The target is a DUF3168 domain-containing protein from Flavobacteriaceae.

Target sequence: MKKTGGQIEYEIYNLWKDLINEEINGTFYLRGTRPINSDKEDAIISFMTGLDDQMQTGALNINIYVPDIDIGNSNSVKNIARCNELEAFMLQLTENWTVKSEYKFTLGQTINTFEEDDIHQHFVNVKLKYKRLTI

Starting binder sequence: DPALEAAYGRIRRQTRVLFRRTRKQARGRAARARRRGGMSAADEREAERNKAEFQRLMAIYADLHQRRQRQ

Backbone model:
Amino acid sequence: MKKTGGQIEYEIYNLWKDLINEEINGTFYLRGTRPINSDKEDAIISFMTGLDDQMQTGALNINIYVPDIDIGNSNSVKNIARCNELEAFMLQLTENWTVKSEYKFTLGQTINTFEEDDIHQHFVNVKLKYKRLTI
Amino acid sequence: DPALEAAYGRIRRQTRVLFRRTRKQARGRAARARRRGGMSAADEREAERNKAEFQRLMAIYADLHQRRQRQ
Repeated sequence: MKKTGGQIEYEIYNLWKDLINEEINGTFYLRGTRPINSDKEDAIISFMTGLDDQMQTGALNINIYVPDIDIGNSNSVKNIARCNELEAFMLQLTENWTVKSEYKFTLGQTINTFEEDDIHQHFVNVKLKYKRLTI
Repeated sequence: DPALEAAYGRIRRQTRVLFRRTRKQARGRAARARRRGGMSAADEREAERNKAEFQRLMAIYADLHQRRQRQ
């Protein structure tokens, strides 16, 4: 049976929320539900695109936000060590998800970290490709 | 089901411990590789053992997660 983007997003969120929540000091959120002024390590999943063929395939983003380190004089810098830890965590989770399940995952690109200057944070970006059978 | 919740809690804790241990081990391997100019066969075997152990825990986690969803 086919599922919508929102259903796919929620199911992958639900599958991994307890694992991700254990690793970060904030919370794993569905798209649009992260508090605006959060200063915690929060993760956000967002459904991006999907194709409905014999299988449903598509892409989601999981972004993990990491507050910058305050170095004084209204300056802050990337928390490189923490960003690298979370990149490694998500790489382990995604590459080693080899279980027999409804979903198969691959990475759409190398996991990398980007600047979010407006809030003095960086985010680890995971472009996740999924496949599911519509039986 | 209290037994199912207890098992799920245990697998989450085991998984957290594994992530922390393998991260520490990976840092050690990286440091040794920098000193040697490459990764040793022993370090490659450690990385493969960690991968296999993680895959086994994820299979257990996925099974327990699915069983919880059916409640």

All structures and changes in binding described here are computed predictions, and none has been checked by experiment.

## Design 1: F19→M and G28→R

Problem: The parent, meaning the best design so far, is initially the starting binder. On its first helix, F19 rests against target F89 and Q92, while G28 has no lasting target contact. What do F19→M and G28→R do together?

Solution: The design ranks about level, so the parent stays. M19 keeps both contacts and adds target L93, and R28 finds no steady partner. Methionine seems an adequate substitute for the ring.

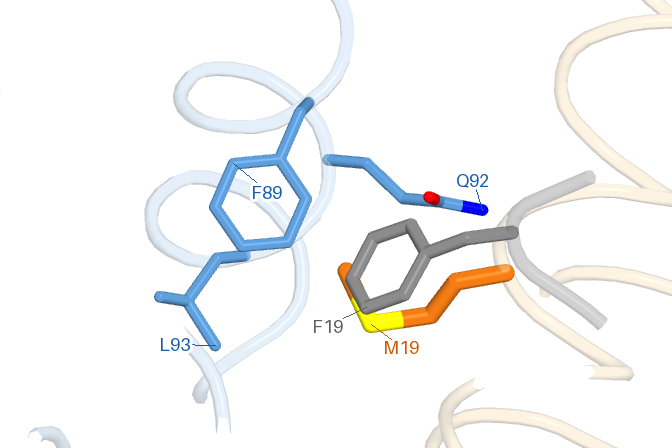
F19→M, with the old side chain in gray, the new one in orange, and target F89, Q92 and L93 in blue. Throughout, dashed lines are the polar contacts of just the one model drawn; the discussion ignores those that don't recur across predictions.

## Design 2: H65→E

Problem: H65, on the binder's second helix, lies against target N14 and L15. How does H65→E fare?

Solution: It ranks far lower and is dropped. No reliable bound structure emerges, so the cause is uncertain, but a negative charge may be unwelcome near target L15 and the acidic D18.

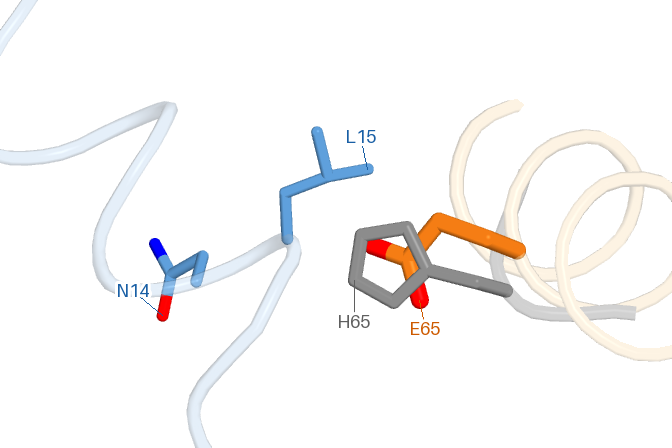
H65→E beside target N14 and L15.

## Design 3: H65→W

Problem: What if H65→W places a larger ring against target N14 and L15?

Solution: The rank hardly moves, and H65 stays. W65 keeps both contacts and hydrogen bonds to the N14 backbone, while binder Q55 loses its hydrogen bond to target N96. There appears to be room for bulk, but little reward for it.

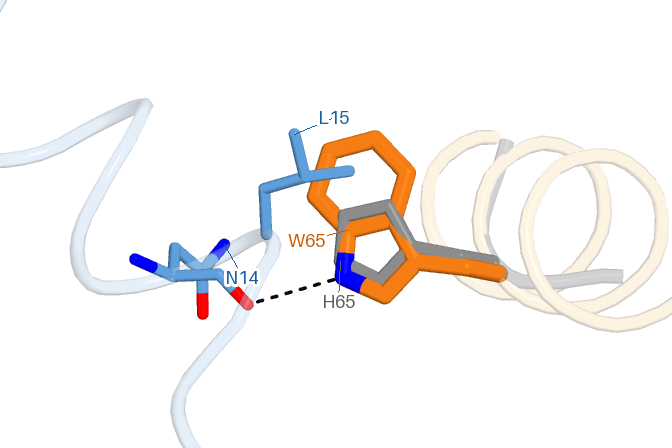
H65→W beside target N14 and L15.

## Design 4: M58→S

Problem: M58, on the second helix, sits against the hydrophobic target residues L19 and W97. What follows from M58→S?

Solution: The design ranks lower and is set aside. S58 touches target W97 and T98 and hydrogen bonds to the T98 backbone, but no longer reaches L19. Binder Q55 also loses its bond to target N96. The new polar contact probably cannot repay the lost hydrophobic packing.

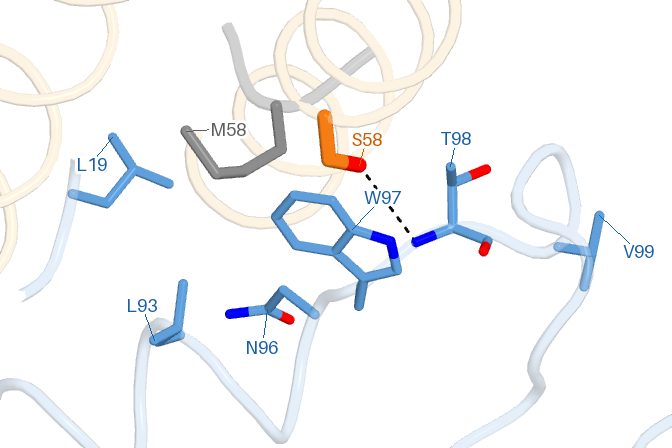
M58→S among target L19, L93, N96, W97, T98 and V99.

## Design 5: M58→L

Problem: M58→L puts a branched hydrophobic side chain where methionine meets target L19 and W97. How does it compare?

Solution: It ranks far higher and becomes the parent. L58 gives up target L19 and nestles against L93, N96 and W97. Binder F19 also gains target L93, and binder Q55 gains target T98. Leucine likely fits this patch more snugly, with less flexibility to lose on binding.

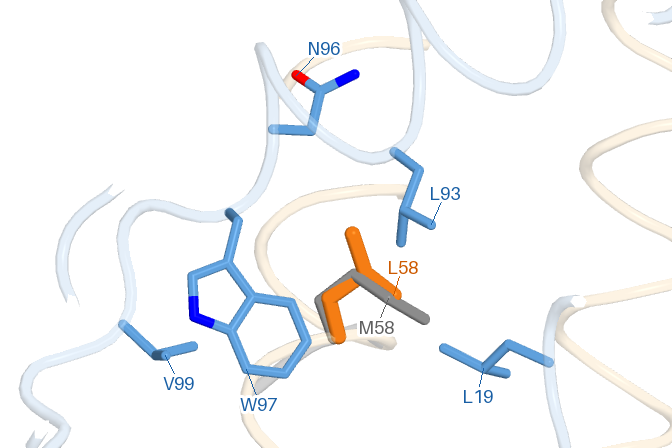
M58→L among target L19, L93, N96, W97 and V99.

## Design 6: L58→V

Problem: Binder L58 now contacts target L93, N96 and W97. What is the effect of L58→V?

Solution: The design ranks far lower, so L58 remains. V58 touches target W97 and V99 but loses L93 and N96. Hydrophobicity alone seems insufficient: valine is shorter, branches nearer the backbone, and probably cannot fill the same space.

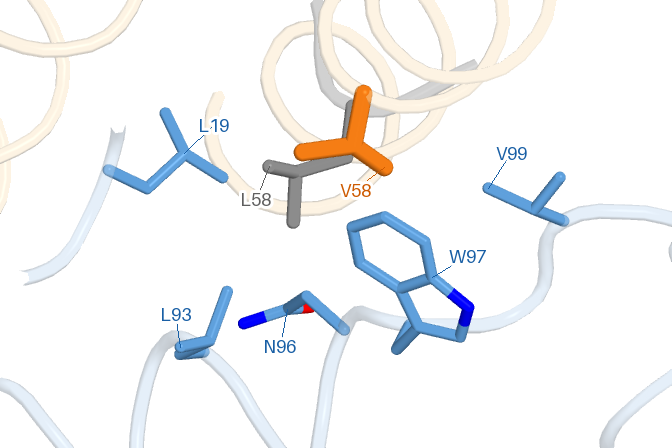
L58→V among target L19, L93, N96, W97 and V99.

## Design 7: R12→V

Problem: R12, on the first helix, leans on target D18 and forms a salt bridge with target E22. Where does R12→V rank?

Solution: It ranks higher and is carried forward. V12 fits against both D18 and E22 without the salt bridge. Binder R16 gains packing with target E22, binder R68 a salt bridge with target D18, and binder H65 trades packing on target N14 for a bond to its backbone. A compact residue may let both helices settle better.

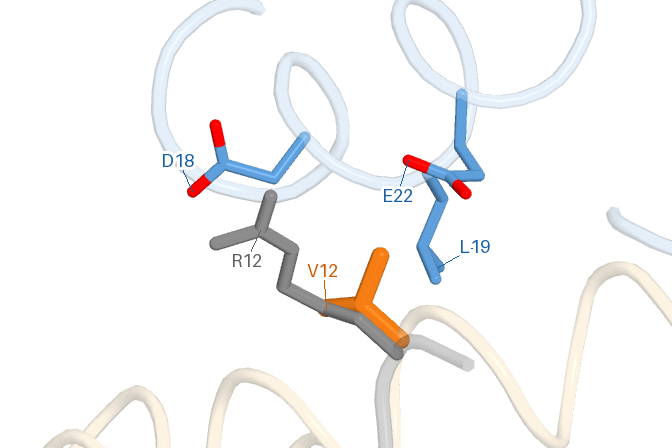
R12→V beside target D18, L19 and E22.

## Design 8: Q55→R

Problem: Q55, on the second helix, hydrogen bonds to target N96 and lies against N96 and T98. Does Q55→R matter?

Solution: The rank is about the same, and the parent stands. R55 makes the same contacts, suggesting that either long polar side chain can do this job.

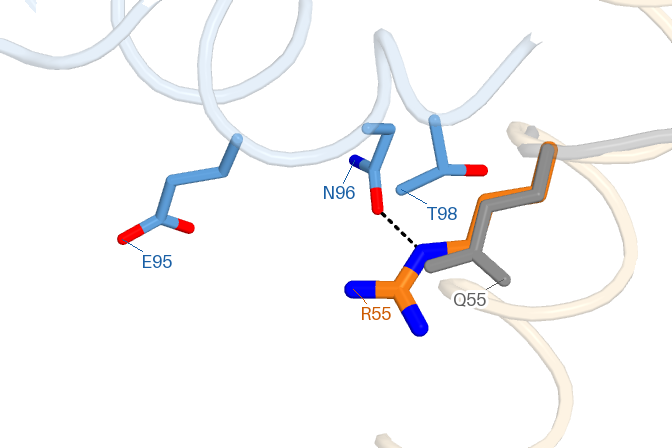
Q55→R beside target E95, N96 and T98.

## Design 9: K51→Y and L58→D

Problem: On the second helix, K51 only grazes target N96, while L58 presses against target L93, N96 and W97. What happens with K51→Y and L58→D?

Solution: The pair ranks far lower and is discarded. The binder cannot be placed reliably. Burying a charge at position 58 is the likely cause, given that site's sensitivity, but a contribution from Y51 cannot be excluded.

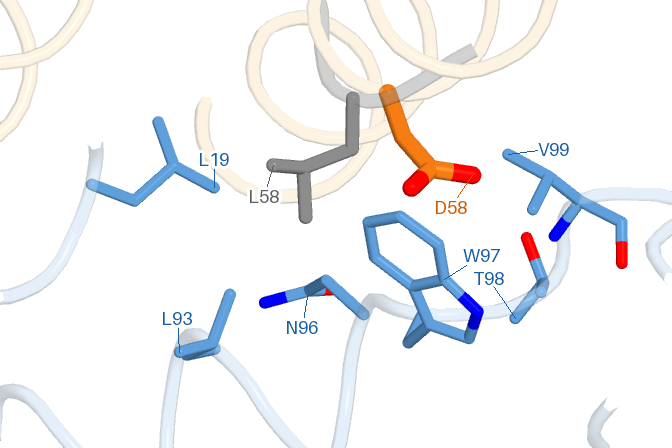
L58→D laid onto the parent's pose, with target L19, L93, N96, W97, T98 and V99.

## Design 10: Q66→A

Problem: Q66, on the second helix, has no persistent target contact. What does Q66→A do?

Solution: It ranks level with the parent and is not kept. A66 also has no steady partner, so this side chain probably contributes little to the interface.

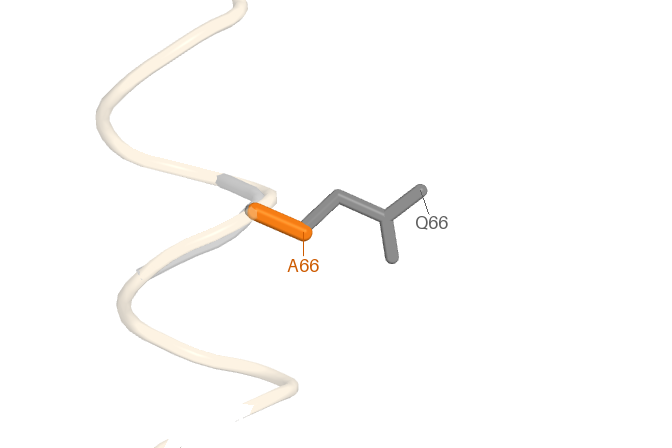
Q66→A, with no target residue near enough to draw.

## Design 11: R16→A and R20→M

Problem: On the first helix, R16 lies against target E22 and forms a salt bridge with it. Binder R20 pairs with target E23 but sits near the positive target R82. How do R16→A and R20→M fare?

Solution: The rank is essentially unchanged, and both arginines stay. A16 still touches E22, while M20 has no steady contact. These salt bridges seem to add little, perhaps because water competes for them or because relief from R82 offsets their loss.

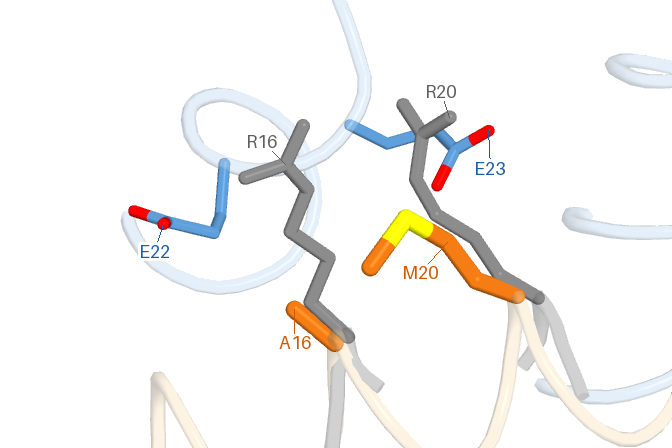
R16→A and R20→M beside target E22 and E23.

## Design 12: H65→N

Problem: Binder H65 now hydrogen bonds to the target N14 backbone and touches L15. What comes of H65→N?

Solution: The design ranks about equal, leaving the parent in place. N65 keeps the hydrogen bond and loses L15, while binder R23 gains a salt bridge with target E85. A ring appears unnecessary here.

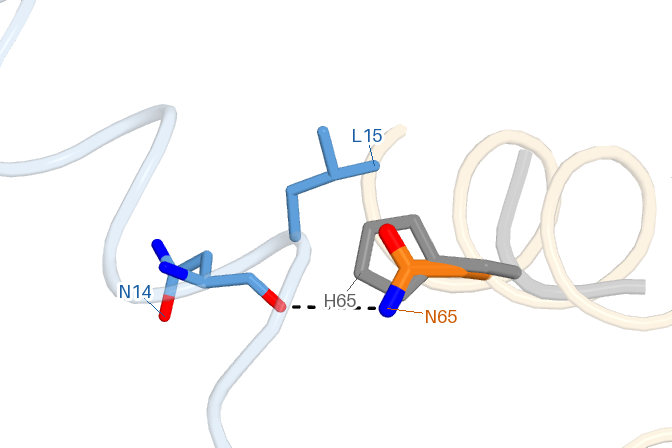
H65→N beside target N14 and L15.

## Design 13: Y61→R and Q69→M

Problem: On the second helix, Y61 hydrogen bonds to the target L15 backbone and rests on target L19 and W97. Binder Q69 just brushes target N14. What do Y61→R and Q69→M do?

Solution: Together they rank far lower and are dropped, with no dependable bound structure to inspect. Replacing a well-packed ring with a charge is the more plausible cause, although neither mutation is tested alone.

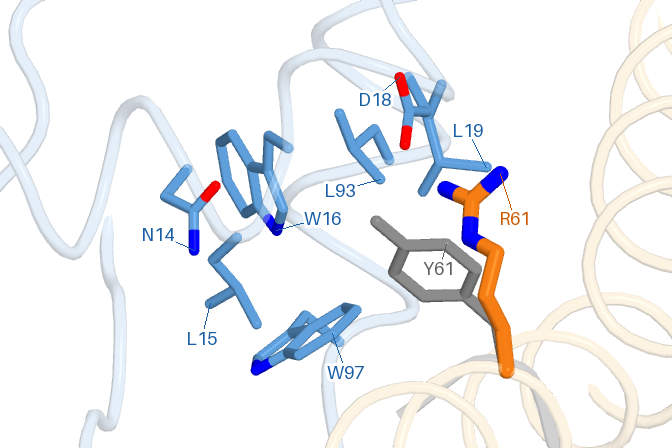
Y61→R laid onto the parent's pose, with target N14, L15, W16, D18, L19, L93 and W97.

## Design 14: F19→M and F54→V

Problem: Binder F19 contacts target F89, Q92 and L93, and F54 on the second helix contacts target Q92 and N96. How do F19→M and F54→V compare?

Solution: This design ranks higher and becomes the parent. M19 keeps those contacts and its backbone hydrogen bonds to Q92, while V54 touches only N96. Binder R23 moves away from target R82, meets target A88 and F89, and hydrogen bonds to Q92. Removing bulk may ease the fit around Q92. F19→M brings no gain in design 1, but the background differs, so the credit belongs to the pair.

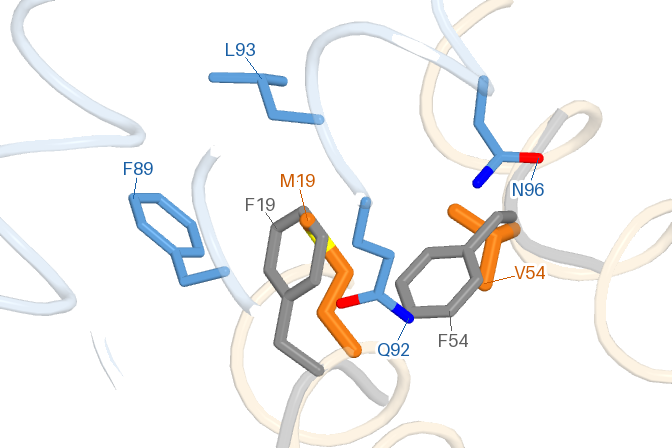
F19→M and F54→V beside target F89, Q92, L93 and N96.

## Design 15: R20→A

Problem: Binder R20 still pairs with target E23, close to target R82. What does R20→A change?

Solution: The rank holds about steady, and R20 is retained. A20 makes no lasting contact, but binder R16 takes up a salt bridge with E23, which may compensate.

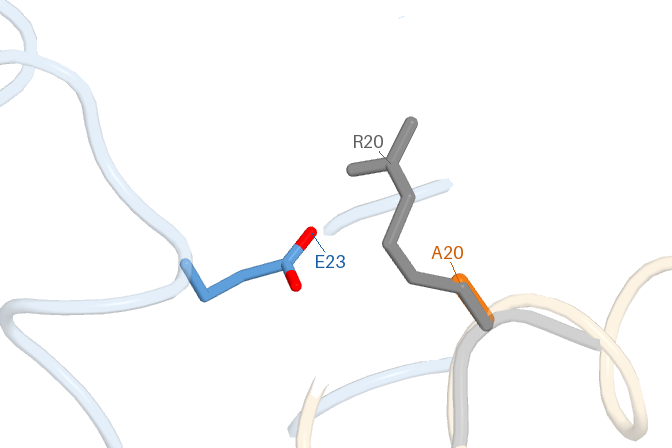
R20→A beside target E23.

## Design 16: R13→K and A59→L

Problem: R13 on the first helix scarcely reaches target E22, and A59 on the second only skims target V99. Where do R13→K and A59→L rank?

Solution: They rank alongside the parent and are not adopted. K13 forms a salt bridge with E22 and L59 settles against V99. The contacts do not explain why these additions bring no gain.

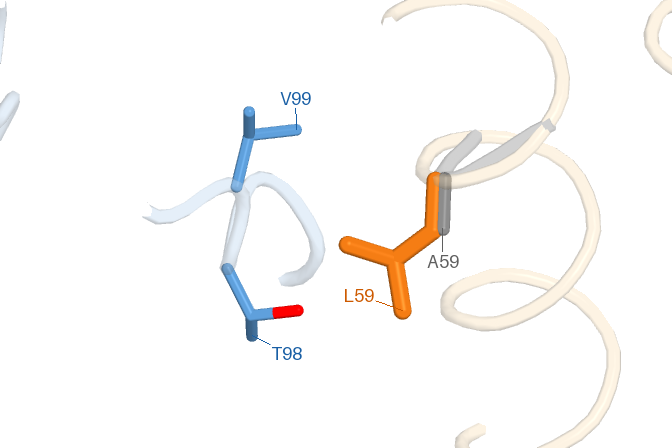
A59→L beside target T98 and V99.

## Design 17: M19→N

Problem: Binder M19 lies across target F89, Q92 and L93, with its backbone bonded to Q92. What follows from M19→N?

Solution: The design ranks lower, so M19 stays. N19 makes only glancing contact with F89 and Q92. Binder R20 loses its salt bridge with target E23, and binder R23 its bond to Q92. Asparagine is probably too short and polar for this patch.

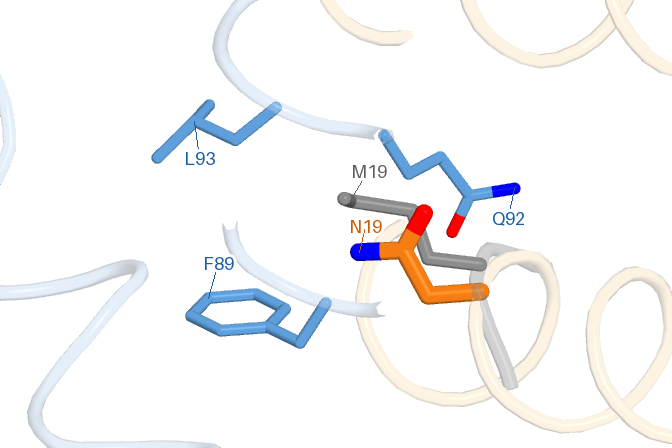
M19→N beside target F89, Q92 and L93.

## Design 18: H65→F

Problem: Binder H65 bonds to the target N14 backbone and touches L15. How does H65→F fare?

Solution: There is little change in rank, and the parent stands. F65 rests against N14 and L15 without the hydrogen bond, and binder Q69 loses its own bond to N14. Neither bond seems essential.

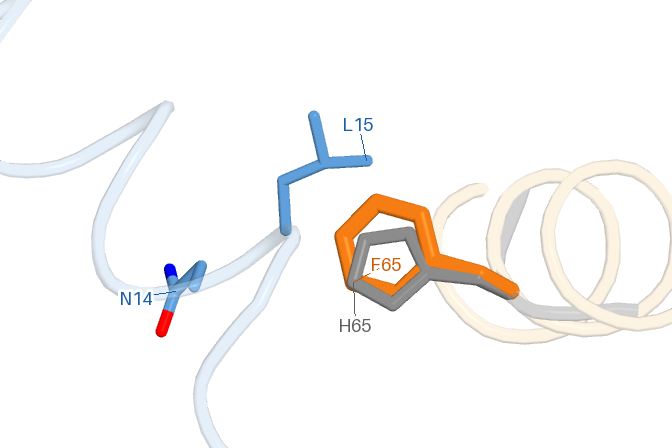
H65→F beside target N14 and L15.

## Design 19: M19→Y

Problem: What happens when M19→Y puts a hydroxyl-bearing ring where methionine meets target F89, Q92 and L93?

Solution: It ranks lower and is not kept. Y19 contacts F89 and Q92 but loses L93 and the backbone hydrogen bond, while binder R23 loses F89 and its bond to Q92. Phenylalanine is tolerated in earlier parents, so the hydroxyl or the changed surroundings may matter more than the ring itself.

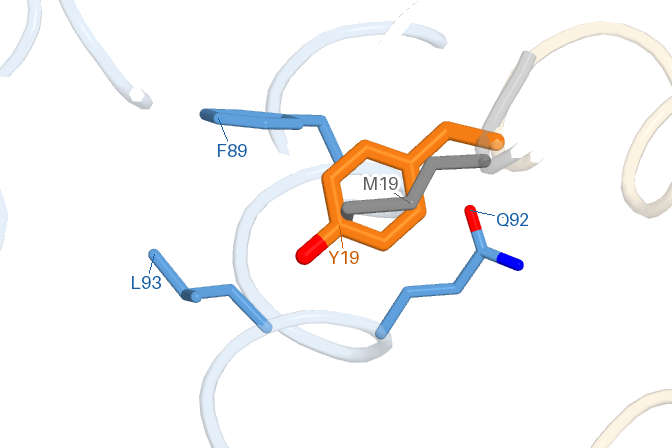
M19→Y beside target F89, Q92 and L93.

## What the predictions favor

The best overall is design 14, which carries R12→V, F19→M, F54→V and M58→L. It ranks far higher than the start, and its interface is predicted with confidence.

Final binder sequence: DPALEAAYGRIVRQTRVLMRRTRKQARGRAARARRRGGMSAADEREAERNKAEVQRLLAIYADLHQRRQRQ

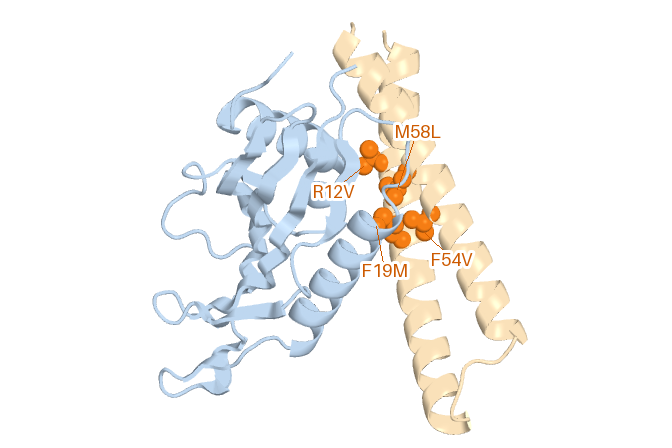
The final complex, with the target in pale blue, the binder in pale orange, and side chains that differ from the start as orange spheres.

The predictions favor well-fitted hydrophobic side chains over target L19, F89, L93 and W97. Binder position 58 is the clearest case: leucine ranks far above methionine and valine, and serine ranks below methionine. Position 19 favors methionine over asparagine or tyrosine, and the best design pairs it with valine at 54. Y61 probably anchors the same surface through its ring and its hydrogen bond to the target backbone.

Beside the acidic target D18 and E22, the predictions prefer a compact valine at binder position 12 to a salt-bridging arginine. Binder positions 13, 16, 20, 28, 55, 59 and 66 tolerate the mutations tried, and position 65 accepts histidine, tryptophan, asparagine or phenylalanine.

For predicted binding, the things to avoid are short or polar residues at binder positions 19 and 58, glutamate at 65 and, judging from paired mutations, a charge at 58 or 61.